The target was an SCP2 domain-containing protein from Coprococcus, and the sequence used may represent just one of its domains. The binding site lay along a helix near the amino terminus and took in the nearby end of the chain.

Target sequence: MTYKECVECIDGVLSSLELADIDDCCLQFNVIGNDSGVFYIDIRDHVARLTENSDREYKVKYVFTVPVLSRLLRRVVDPMYAYTTSKYKMMGDVSLGRCILVKLCEASA

The starting binder was a nanobody of 114 residues: QVQLVESGGGLVQAEGSLRLSCLVSGDISSAKLMGWYRQAPGKQREFVARIYSRGTILYADSVRGRFTISKDNSKKTLYLQMGSLQPEDTAVYYCRLNTRGAYWGQGTQVTVSS

A model of the two together, with the target as the first chain:
């Protein structure tokens, strides 16, 4: 998968996320490497939107490569296992970050 | 409110083919995701094939090369062409649509006899 394909897949599942217990927040996805980019998931009133820019400070920053993000979205690897084996980084509110990434991977199944 | 209606299921012998259709009550040109899922008796519902808004297509490993997903926006219809069917493909097949909301069809039974 490419960076743009990963973004498209995440955007496609946002309306399937169960966000009733999630307060307003912003999460930054920093995708690094040869195929790179930055996008945000902005949660407002329990609705997630994907944007290239955010008007609010992020509470969580993820750092992925495209291969790692692609494996997570295809459910080839468990997101918690990948985190504990240092396949990607998560900064800020780690509890929130783990929660949202798990929801994304489950919705991508 | 959007409704999805699957059709084209039935009984087929192994190595046979079927084409599933999913008619959508609303416009599908703005869909962010459309897909097919299946659920066999006693198993969790699993991904089969998906089309995303810019044309990215994903298949489950178990169906890659045998199944083809497509859509026709003018007919508001999503298709699944299933070839080389095996008994393990026996399941209820569900249509999925994500726009601002997330919608599922009621399912169509596919039974593959050995």
């Amino acid at each position: 998968m490419t960076y743009k394909e990963c973004v498209e897949c995440i955007d496609g599942v946002l309306s399937s996320l169960e966000l009733a217990d999630i307060d307003d927040c912003c999460l930054q996805f920093n995708v690094i490497g040869n195929d790179s980019g930055v996008f945000y998931i902005d949660i407002r009133d329990h609705v997630a939107r994907l944007t290239e820019n955010s008007d609010r400070e992020y509470k969580v920053k993820y750092v992925f490569t495209v291969p790692v993000l692609s494996r997570l979205l295809r459910r080839v690897v468990d997101p918690m296992y990948a985190y504990t084996t240092s396949k990607y980084k998560m900064m800020g509110d780690v509890s929130l970050g783990r929660c949202i990434l798990v929801k994304l991977c489950e919705a991508s199944a | 409110q959007v409704q999805l209606v699957e059709s084209g299921g039935g009984l087929v012998q192994a190595e046979g083919s079927l084409r599933l259709s999913c008619l959508v009550s609303g416009d599908i040109s703005s869909a962010k995701l459309m897909g097919w899922y299946r659920q066999a008796p006693g198993k969790q519902r699993e991904f089969v094939a998906r089309i995303y808004s810019r044309g990215t297509i994903l298949y489950a490993d178990s169906v890659r090369g045998r199944f083809t997903i497509s859509k026709d926006n003018s007919k508001k219809t999503l298709y699944l062409q299933m070839g080389s069917l095996q008994p393990e493909d026996t399941a209820v097949y569900y249509c999925r649509l994500n726009t601002r909301g997330a919608y599922w069809g009621q399912g169509t039974q596919v039974t593959v006899s050995s």

Residues were numbered sequentially along each chain, not by an antibody scheme. The binder's CDR1 loop met target Asp11 and Gly12, CDR2 lay against Glu8, Cys9 and Gly12 and reached the carboxy-terminal tail, and CDR3 hydrogen-bonded to Gly12, Ser15 and Ser16. Each candidate was made from, and compared with, the best design so far, called the working design. All structures and binding changes described here were computed, not observed in experiments.

The first candidate, with phenylalanine in place of Tyr52 and tyrosine in place of Arg96, was predicted to weaken binding greatly. In CDR2, Tyr52 had rested against target Glu8, Cys9 and Gly12, while Arg96 in CDR3 had hydrogen-bonded to Ser16. The candidate could not be placed reliably on the target, and the effects of the missing hydroxyl and missing guanidinium could not be separated.

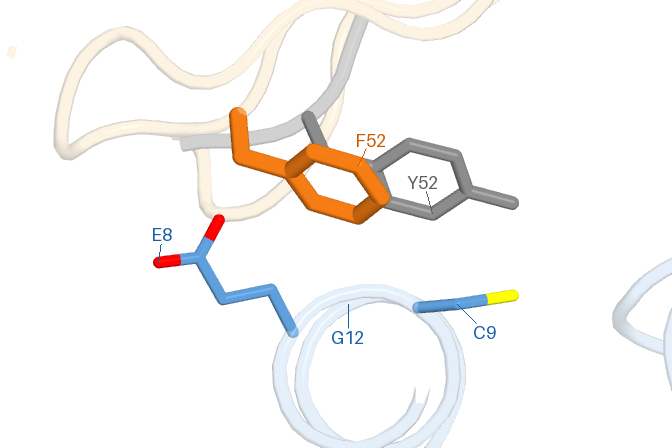
Phenylalanine in place of Tyr52 beside target Glu8, Cys9 and Gly12, with the old side chain gray, the new one orange and target residues blue. Throughout, dashed lines are the polar contacts of just the one model drawn; the text goes by what most predictions agree on, which may be fewer bonds.

Glycine in place of Ser53 was predicted to strengthen binding. This CDR2 position gave up a backbone hydrogen bond to target Glu8 and now only grazed it, but binder Thr56 gained contact with target Glu5. Glycine's conformational freedom may have let the loop settle more favorably. The edit entered the working design.

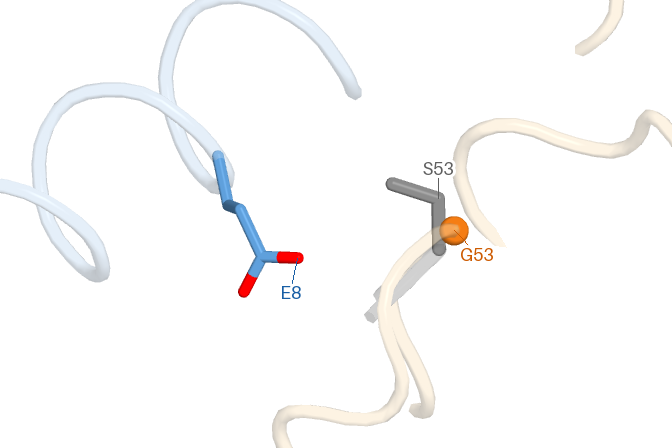
Glycine in place of Ser53, near target Glu8.

Aspartate in place of Asn98, together with threonine in place of Gly101, brought a large predicted weakening. In CDR3, Asn98 had hydrogen-bonded to target Ser16 and the Gly12 backbone, and the Gly101 backbone to Ser15. Aspartate cannot donate to a backbone carbonyl as an amide can, and threonine restricts a loop, so either might explain why no dependable pose emerged.

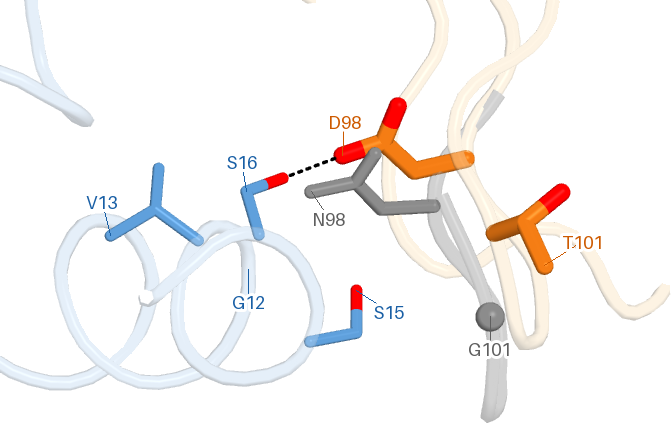
Aspartate in place of Asn98 and threonine in place of Gly101, with target Gly12, Val13, Ser15 and Ser16.

Methionine in place of Leu58 and serine in place of Arg100 were together predicted to strengthen binding, and both were kept. Leu58 in CDR2 had only brushed target Cys9, whereas the longer, flexible methionine lay against target Met1. Position 100 in CDR3 remained marginal to Ser15, and binder Arg96 lost a hydrogen bond to the target's Ala107 backbone. The new nonpolar contact was a plausible benefit, but neither edit was tested alone.

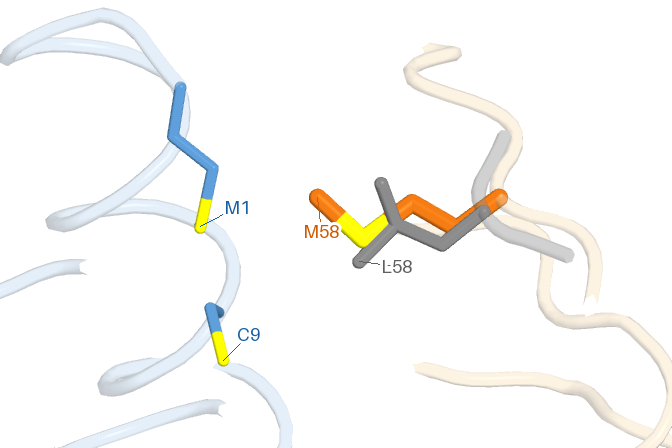
Methionine in place of Leu58, with target Met1 and Cys9.

With valine in place of Leu33, predicted binding weakened sharply, and the pose became uncertain. This CDR1 leucine had covered target Gly12. A glycine leaves a shallow hollow on a helix, and the shorter valine probably could not reach into it.

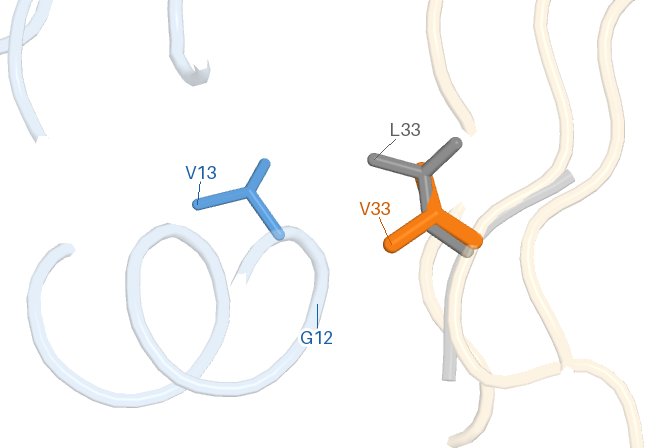
Valine in place of Leu33, facing target Gly12 and Val13.

Lysine in place of Arg54 and lysine in place of Ser100 left predicted binding essentially unchanged. In CDR2, Lys54 leaned on target Glu8 as arginine had, preserving a long, positive side chain beside an acid. Lys100, like serine, made only glancing contact with Ser15. Neither edit was kept.

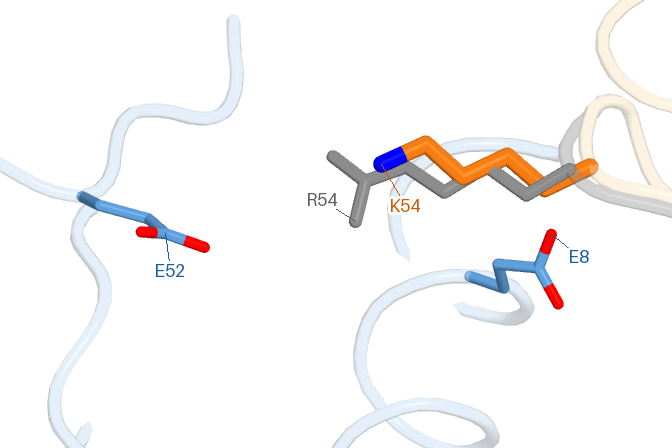
Lysine in place of Arg54, with target Glu8 and Glu52.

Asparagine in place of Arg54 was predicted to weaken binding severely, and it yielded no trustworthy complex. Unlike lysine, asparagine is short and neutral, which suggested that the contact with target Glu8 depended on length, positive charge or both.

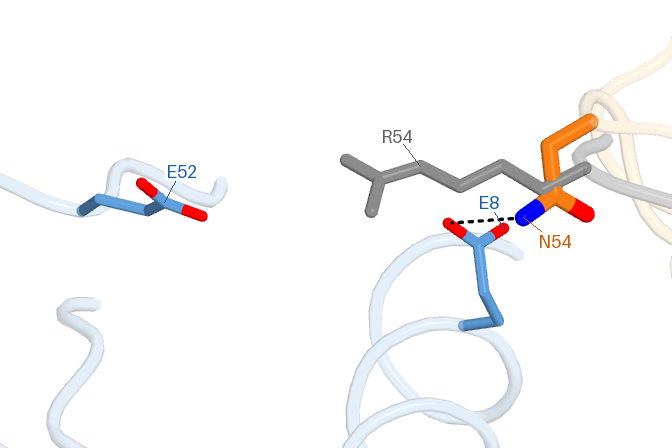
Asparagine in place of Arg54, with target Glu8 and Glu52.

Proline in place of Gly55 also weakened predicted binding greatly. The glycine had hardly met target Glu8, so lost contact did not explain the unresolved pose. More likely, the CDR2 turn needed a backbone shape that proline could not adopt.

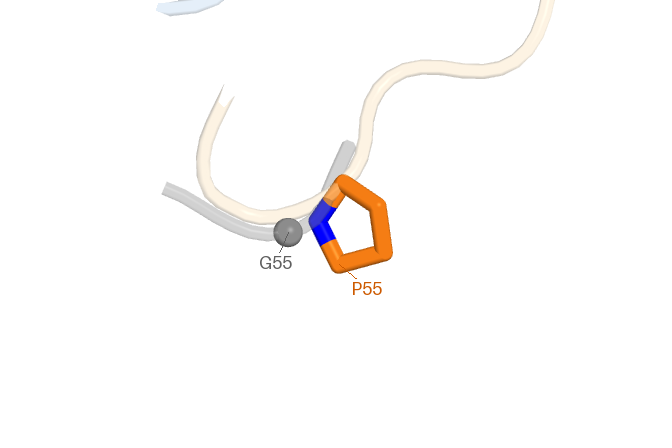
Proline in place of Gly55, with no target residue close enough to be drawn.

Isoleucine in place of Ala102 was predicted to make binding much weaker. This CDR3 alanine had skimmed target Ser15 and Ser16, and its replacement left the binder without a credible placement. A bulky, branched side chain may have crowded the neighboring hydrogen bonds.

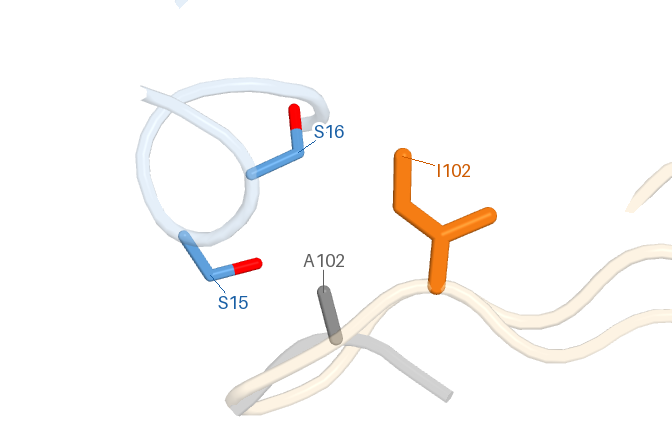
Isoleucine in place of Ala102, beside target Ser15 and Ser16.

A candidate with tyrosine in place of Arg54 and serine in place of Asn98 showed a steep fall in predicted binding strength. Its pose was unreliable. Tyrosine removed the positive charge beside target Glu8, and serine was perhaps too short to link Gly12 and Ser16 as asparagine had.

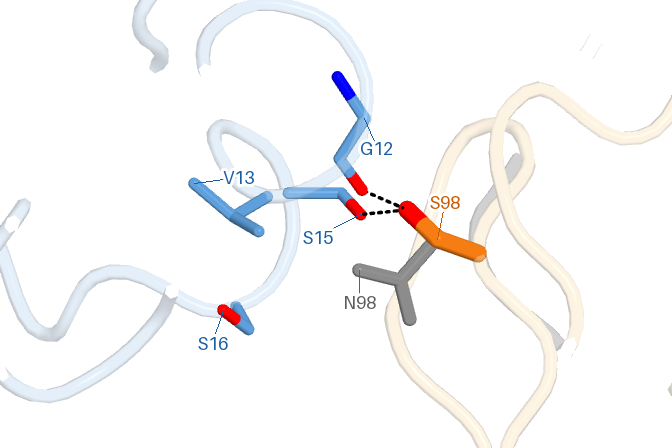
Serine in place of Asn98, with target Gly12, Val13, Ser15 and Ser16.

Aspartate in place of Arg54, combined with tyrosine in place of Met58, was likewise predicted to weaken binding greatly. Aspartate would have set a negative charge beside target Glu8, and a rigid ring might have fitted Met1 less well than methionine did. With no firm pose, both explanations remained tentative.

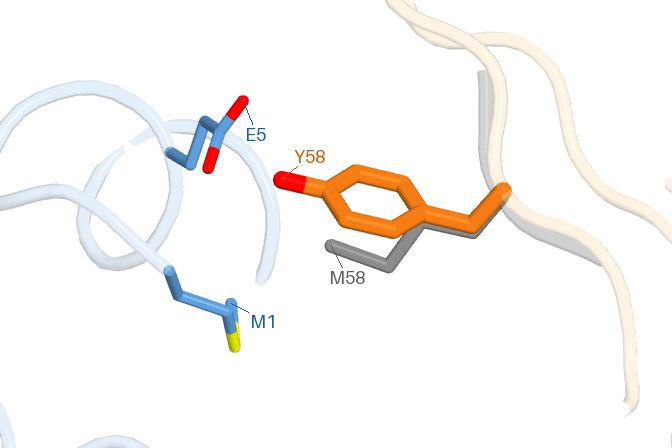
Tyrosine in place of Met58, overlaid on the earlier design's pose, with target Met1 and Glu5.

Asparagine in place of Arg50, paired with lysine in place of Arg54, was predicted to strengthen binding greatly, and both edits joined the working design. Arg50 in CDR2 had hydrogen-bonded to the backbone of target Ser108 and Ala109; Asn50 made no lasting contact. Lys54 stayed against Glu8. Elsewhere, binder Thr56 gained a backbone hydrogen bond to Glu8, and Arg96 recovered its bond to Ala107. Since Lys54 had appeared in a neutral candidate, Asn50 was the likelier cause, perhaps by making room for its neighbors, although it was never tested alone.

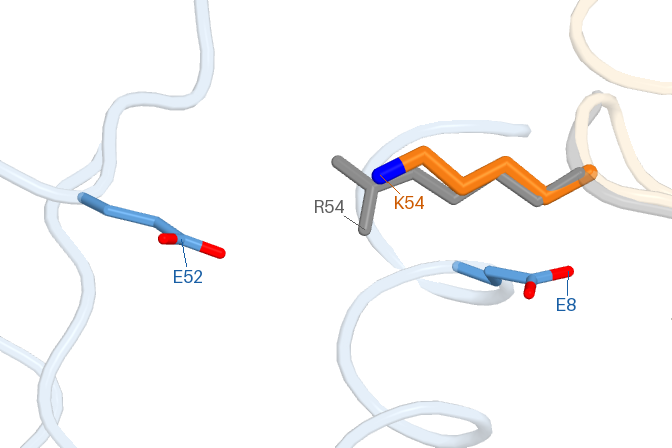
Lysine in place of Arg54, shown with target Glu8 and Glu52.

Isoleucine in place of Thr99 was predicted to weaken binding. The backbone hydrogen bond from this CDR3 position to target Ser15 dwindled to a faint contact, and binder Thr56 lost its backbone bond to Glu8. The larger, nonpolar side chain apparently shifted how the binder sat on the helix.

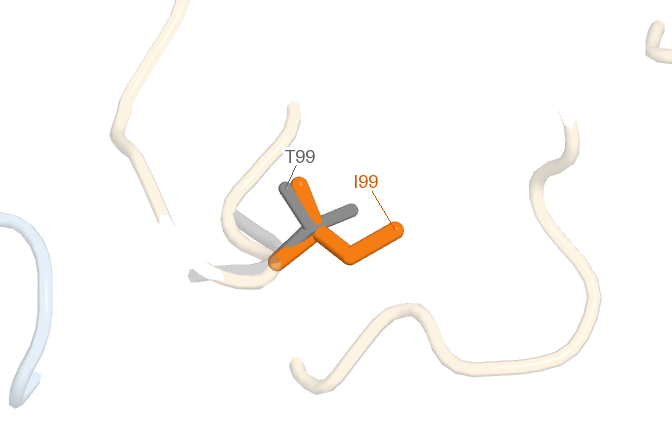
Isoleucine in place of Thr99, with no target residue near enough to be drawn.

For serine in place of Lys32 with aspartate in place of Tyr52, the prediction was much weaker binding. Lys32 in CDR1 had lain against target Asp11 and formed a salt bridge with it, while Tyr52 had covered Glu8 and Cys9. The edits removed both the complementary charge and the ring, and no convincing pose remained.

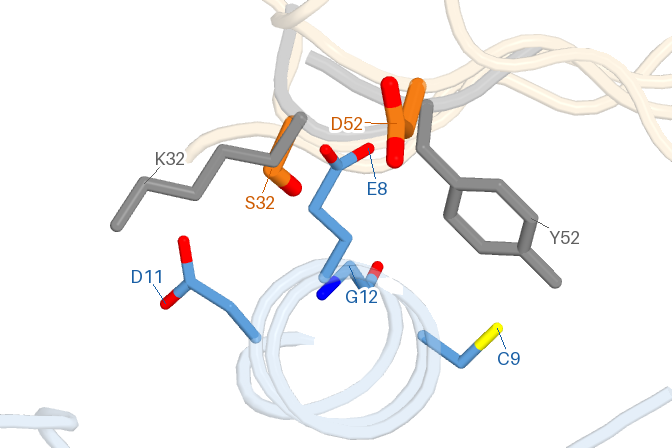
Aspartate in place of Tyr52 and serine in place of Lys32, overlaid on the earlier design's pose, with target Glu8, Cys9, Asp11 and Gly12.

Glutamate in place of Tyr52, on its own, was predicted to weaken binding drastically and left the placement in doubt. It probably supplied less surface against target Glu8 and Cys9, while bringing a negative charge to an already acidic patch.

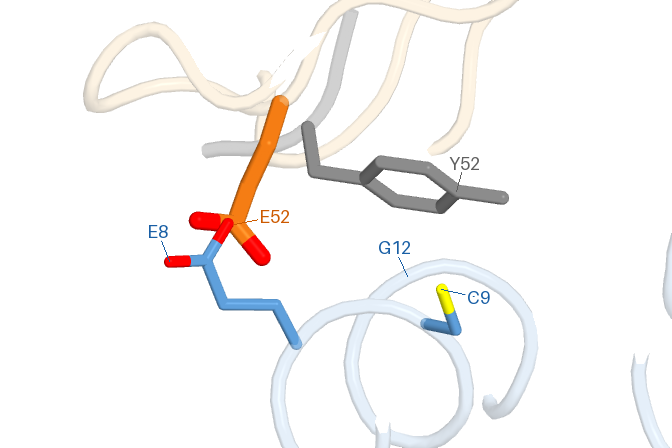
Glutamate in place of Tyr52, overlaid on the earlier design's pose, with target Glu8, Cys9 and Gly12.

Phenylalanine in place of Arg96 greatly weakened predicted binding, with no secure pose. Arginine had linked target Ser16 to the Ala107 backbone, and a phenyl ring cannot donate such hydrogen bonds. The earlier candidate carrying tyrosine here was consistent with a need for a long, flexible donor.

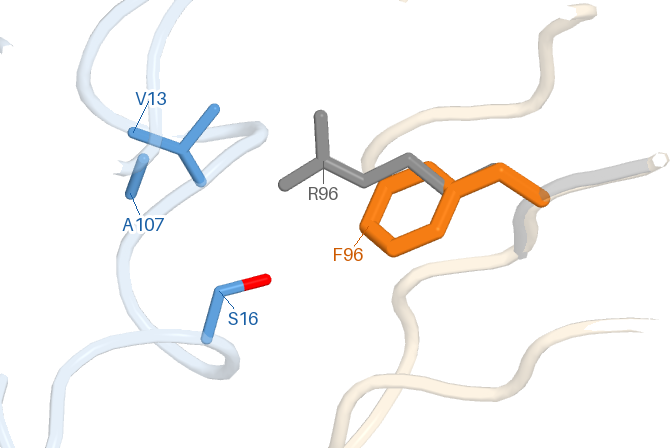
Phenylalanine in place of Arg96, overlaid on the earlier design's pose, with target Val13, Ser16 and Ala107.

Glutamine in place of Leu33 was predicted to weaken binding heavily, again without a well-defined complex. Glutamine has the reach that valine lacked, but it is polar. Together, the two results suggested that covering target Gly12 took both leucine's shape and its hydrophobicity.

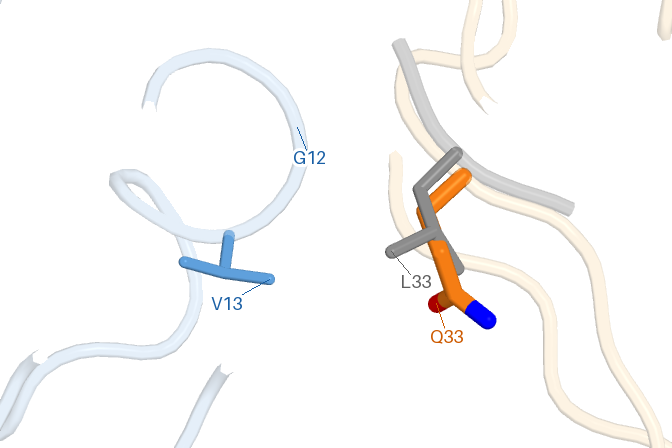
Glutamine in place of Leu33, facing target Gly12 and Val13.

Tyrosine in place of Lys54 and phenylalanine in place of Thr99 produced a large predicted weakening. Tyr54 still lay against target Glu8, though without a positive charge. Phe99 lost the backbone hydrogen bond to Ser15, and binder Thr56 lost its backbone bond to Glu8. These losses echoed those with isoleucine at position 99, but either edit could have deepened the decline.

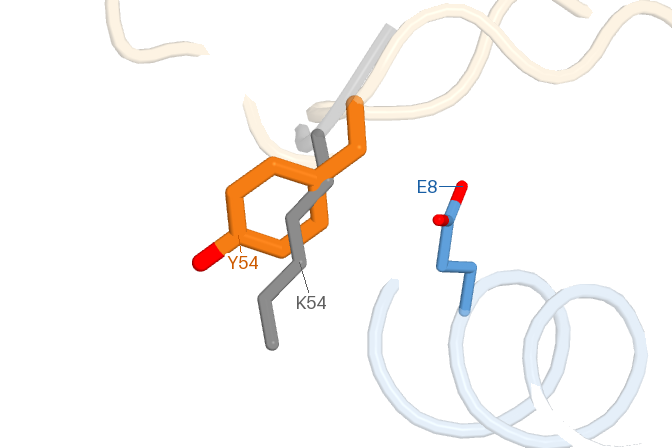
Tyrosine in place of Lys54, beside target Glu8.

Tryptophan in place of Gly55, along with isoleucine in place of Asn98, was predicted to weaken binding greatly. The binder could not be positioned with any assurance. Tryptophan may have strained the CDR2 turn near target Glu8, and isoleucine's side chain could not reproduce the hydrogen bonds to Gly12 and Ser16.

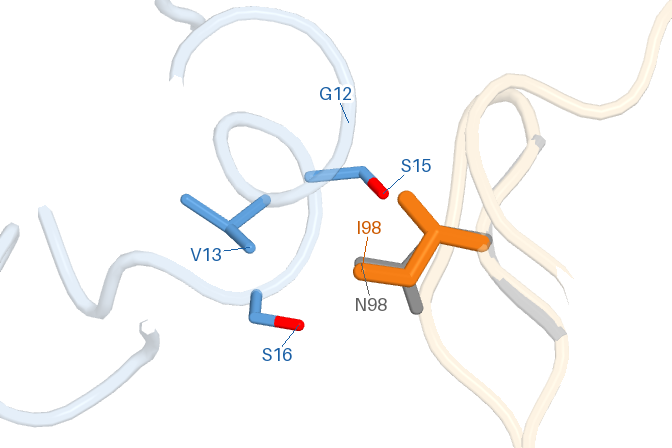
Isoleucine in place of Asn98, overlaid on the earlier design's pose, with target Gly12, Val13, Ser15 and Ser16.

The best design overall carried Asn50, Gly53, Lys54, Met58 and Ser100. It was predicted to bind much more strongly than the starting nanobody, and its interface was modelled with confidence.

Final sequence: QVQLVESGGGLVQAEGSLRLSCLVSGDISSAKLMGWYRQAPGKQREFVANIYGKGTIMYADSVRGRFTISKDNSKKTLYLQMGSLQPEDTAVYYCRLNTSGAYWGQGTQVTVSS

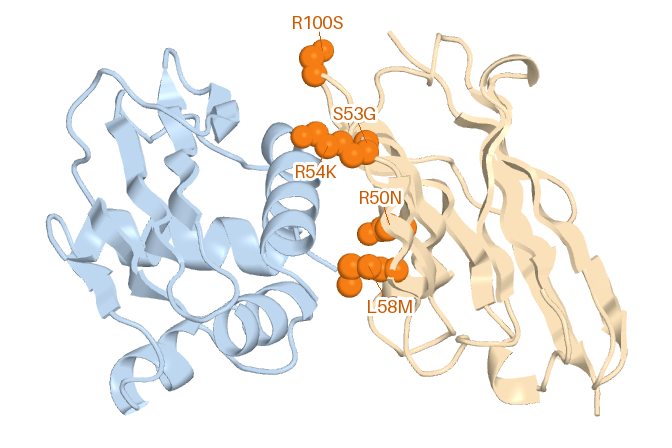
The whole final complex, with the target pale blue, the binder pale orange and the side chains that differ from the start as orange spheres.

The predictions favored a binder that followed the chemistry of the target helix. At its acidic end, they favored an aromatic Tyr52 over target Glu8 and Cys9, a long positive side chain at position 54, and Thr56 touching Glu5 and hydrogen-bonding to Glu8. Glycine suited positions 53 and 55. Nearby, binder Met58 supplied a flexible contact with target Met1 and Arg74, and framework Asp61 formed a salt bridge with Arg74. Midway along the helix, Lys32 paired with target Asp11 and hydrophobic Leu33 covered Gly12. Around target Ser15 and Ser16, the predictions favored the hydrogen-bonding side chains of Arg96 and Asn98, the backbone bonds of Thr99 and Gly101, and a small Ala102. Positions 50 and 100 did not need arginine.

The predictions argued against acidic residues facing target Glu8, a short neutral residue at binder position 54, a shorter or polar residue at 33, proline at 55, an aromatic ring at 96, and bulky nonpolar side chains at 99 or 102. The case for keeping Lys32, Asn98 and Gly101 was less direct, because each had been changed only alongside another residue.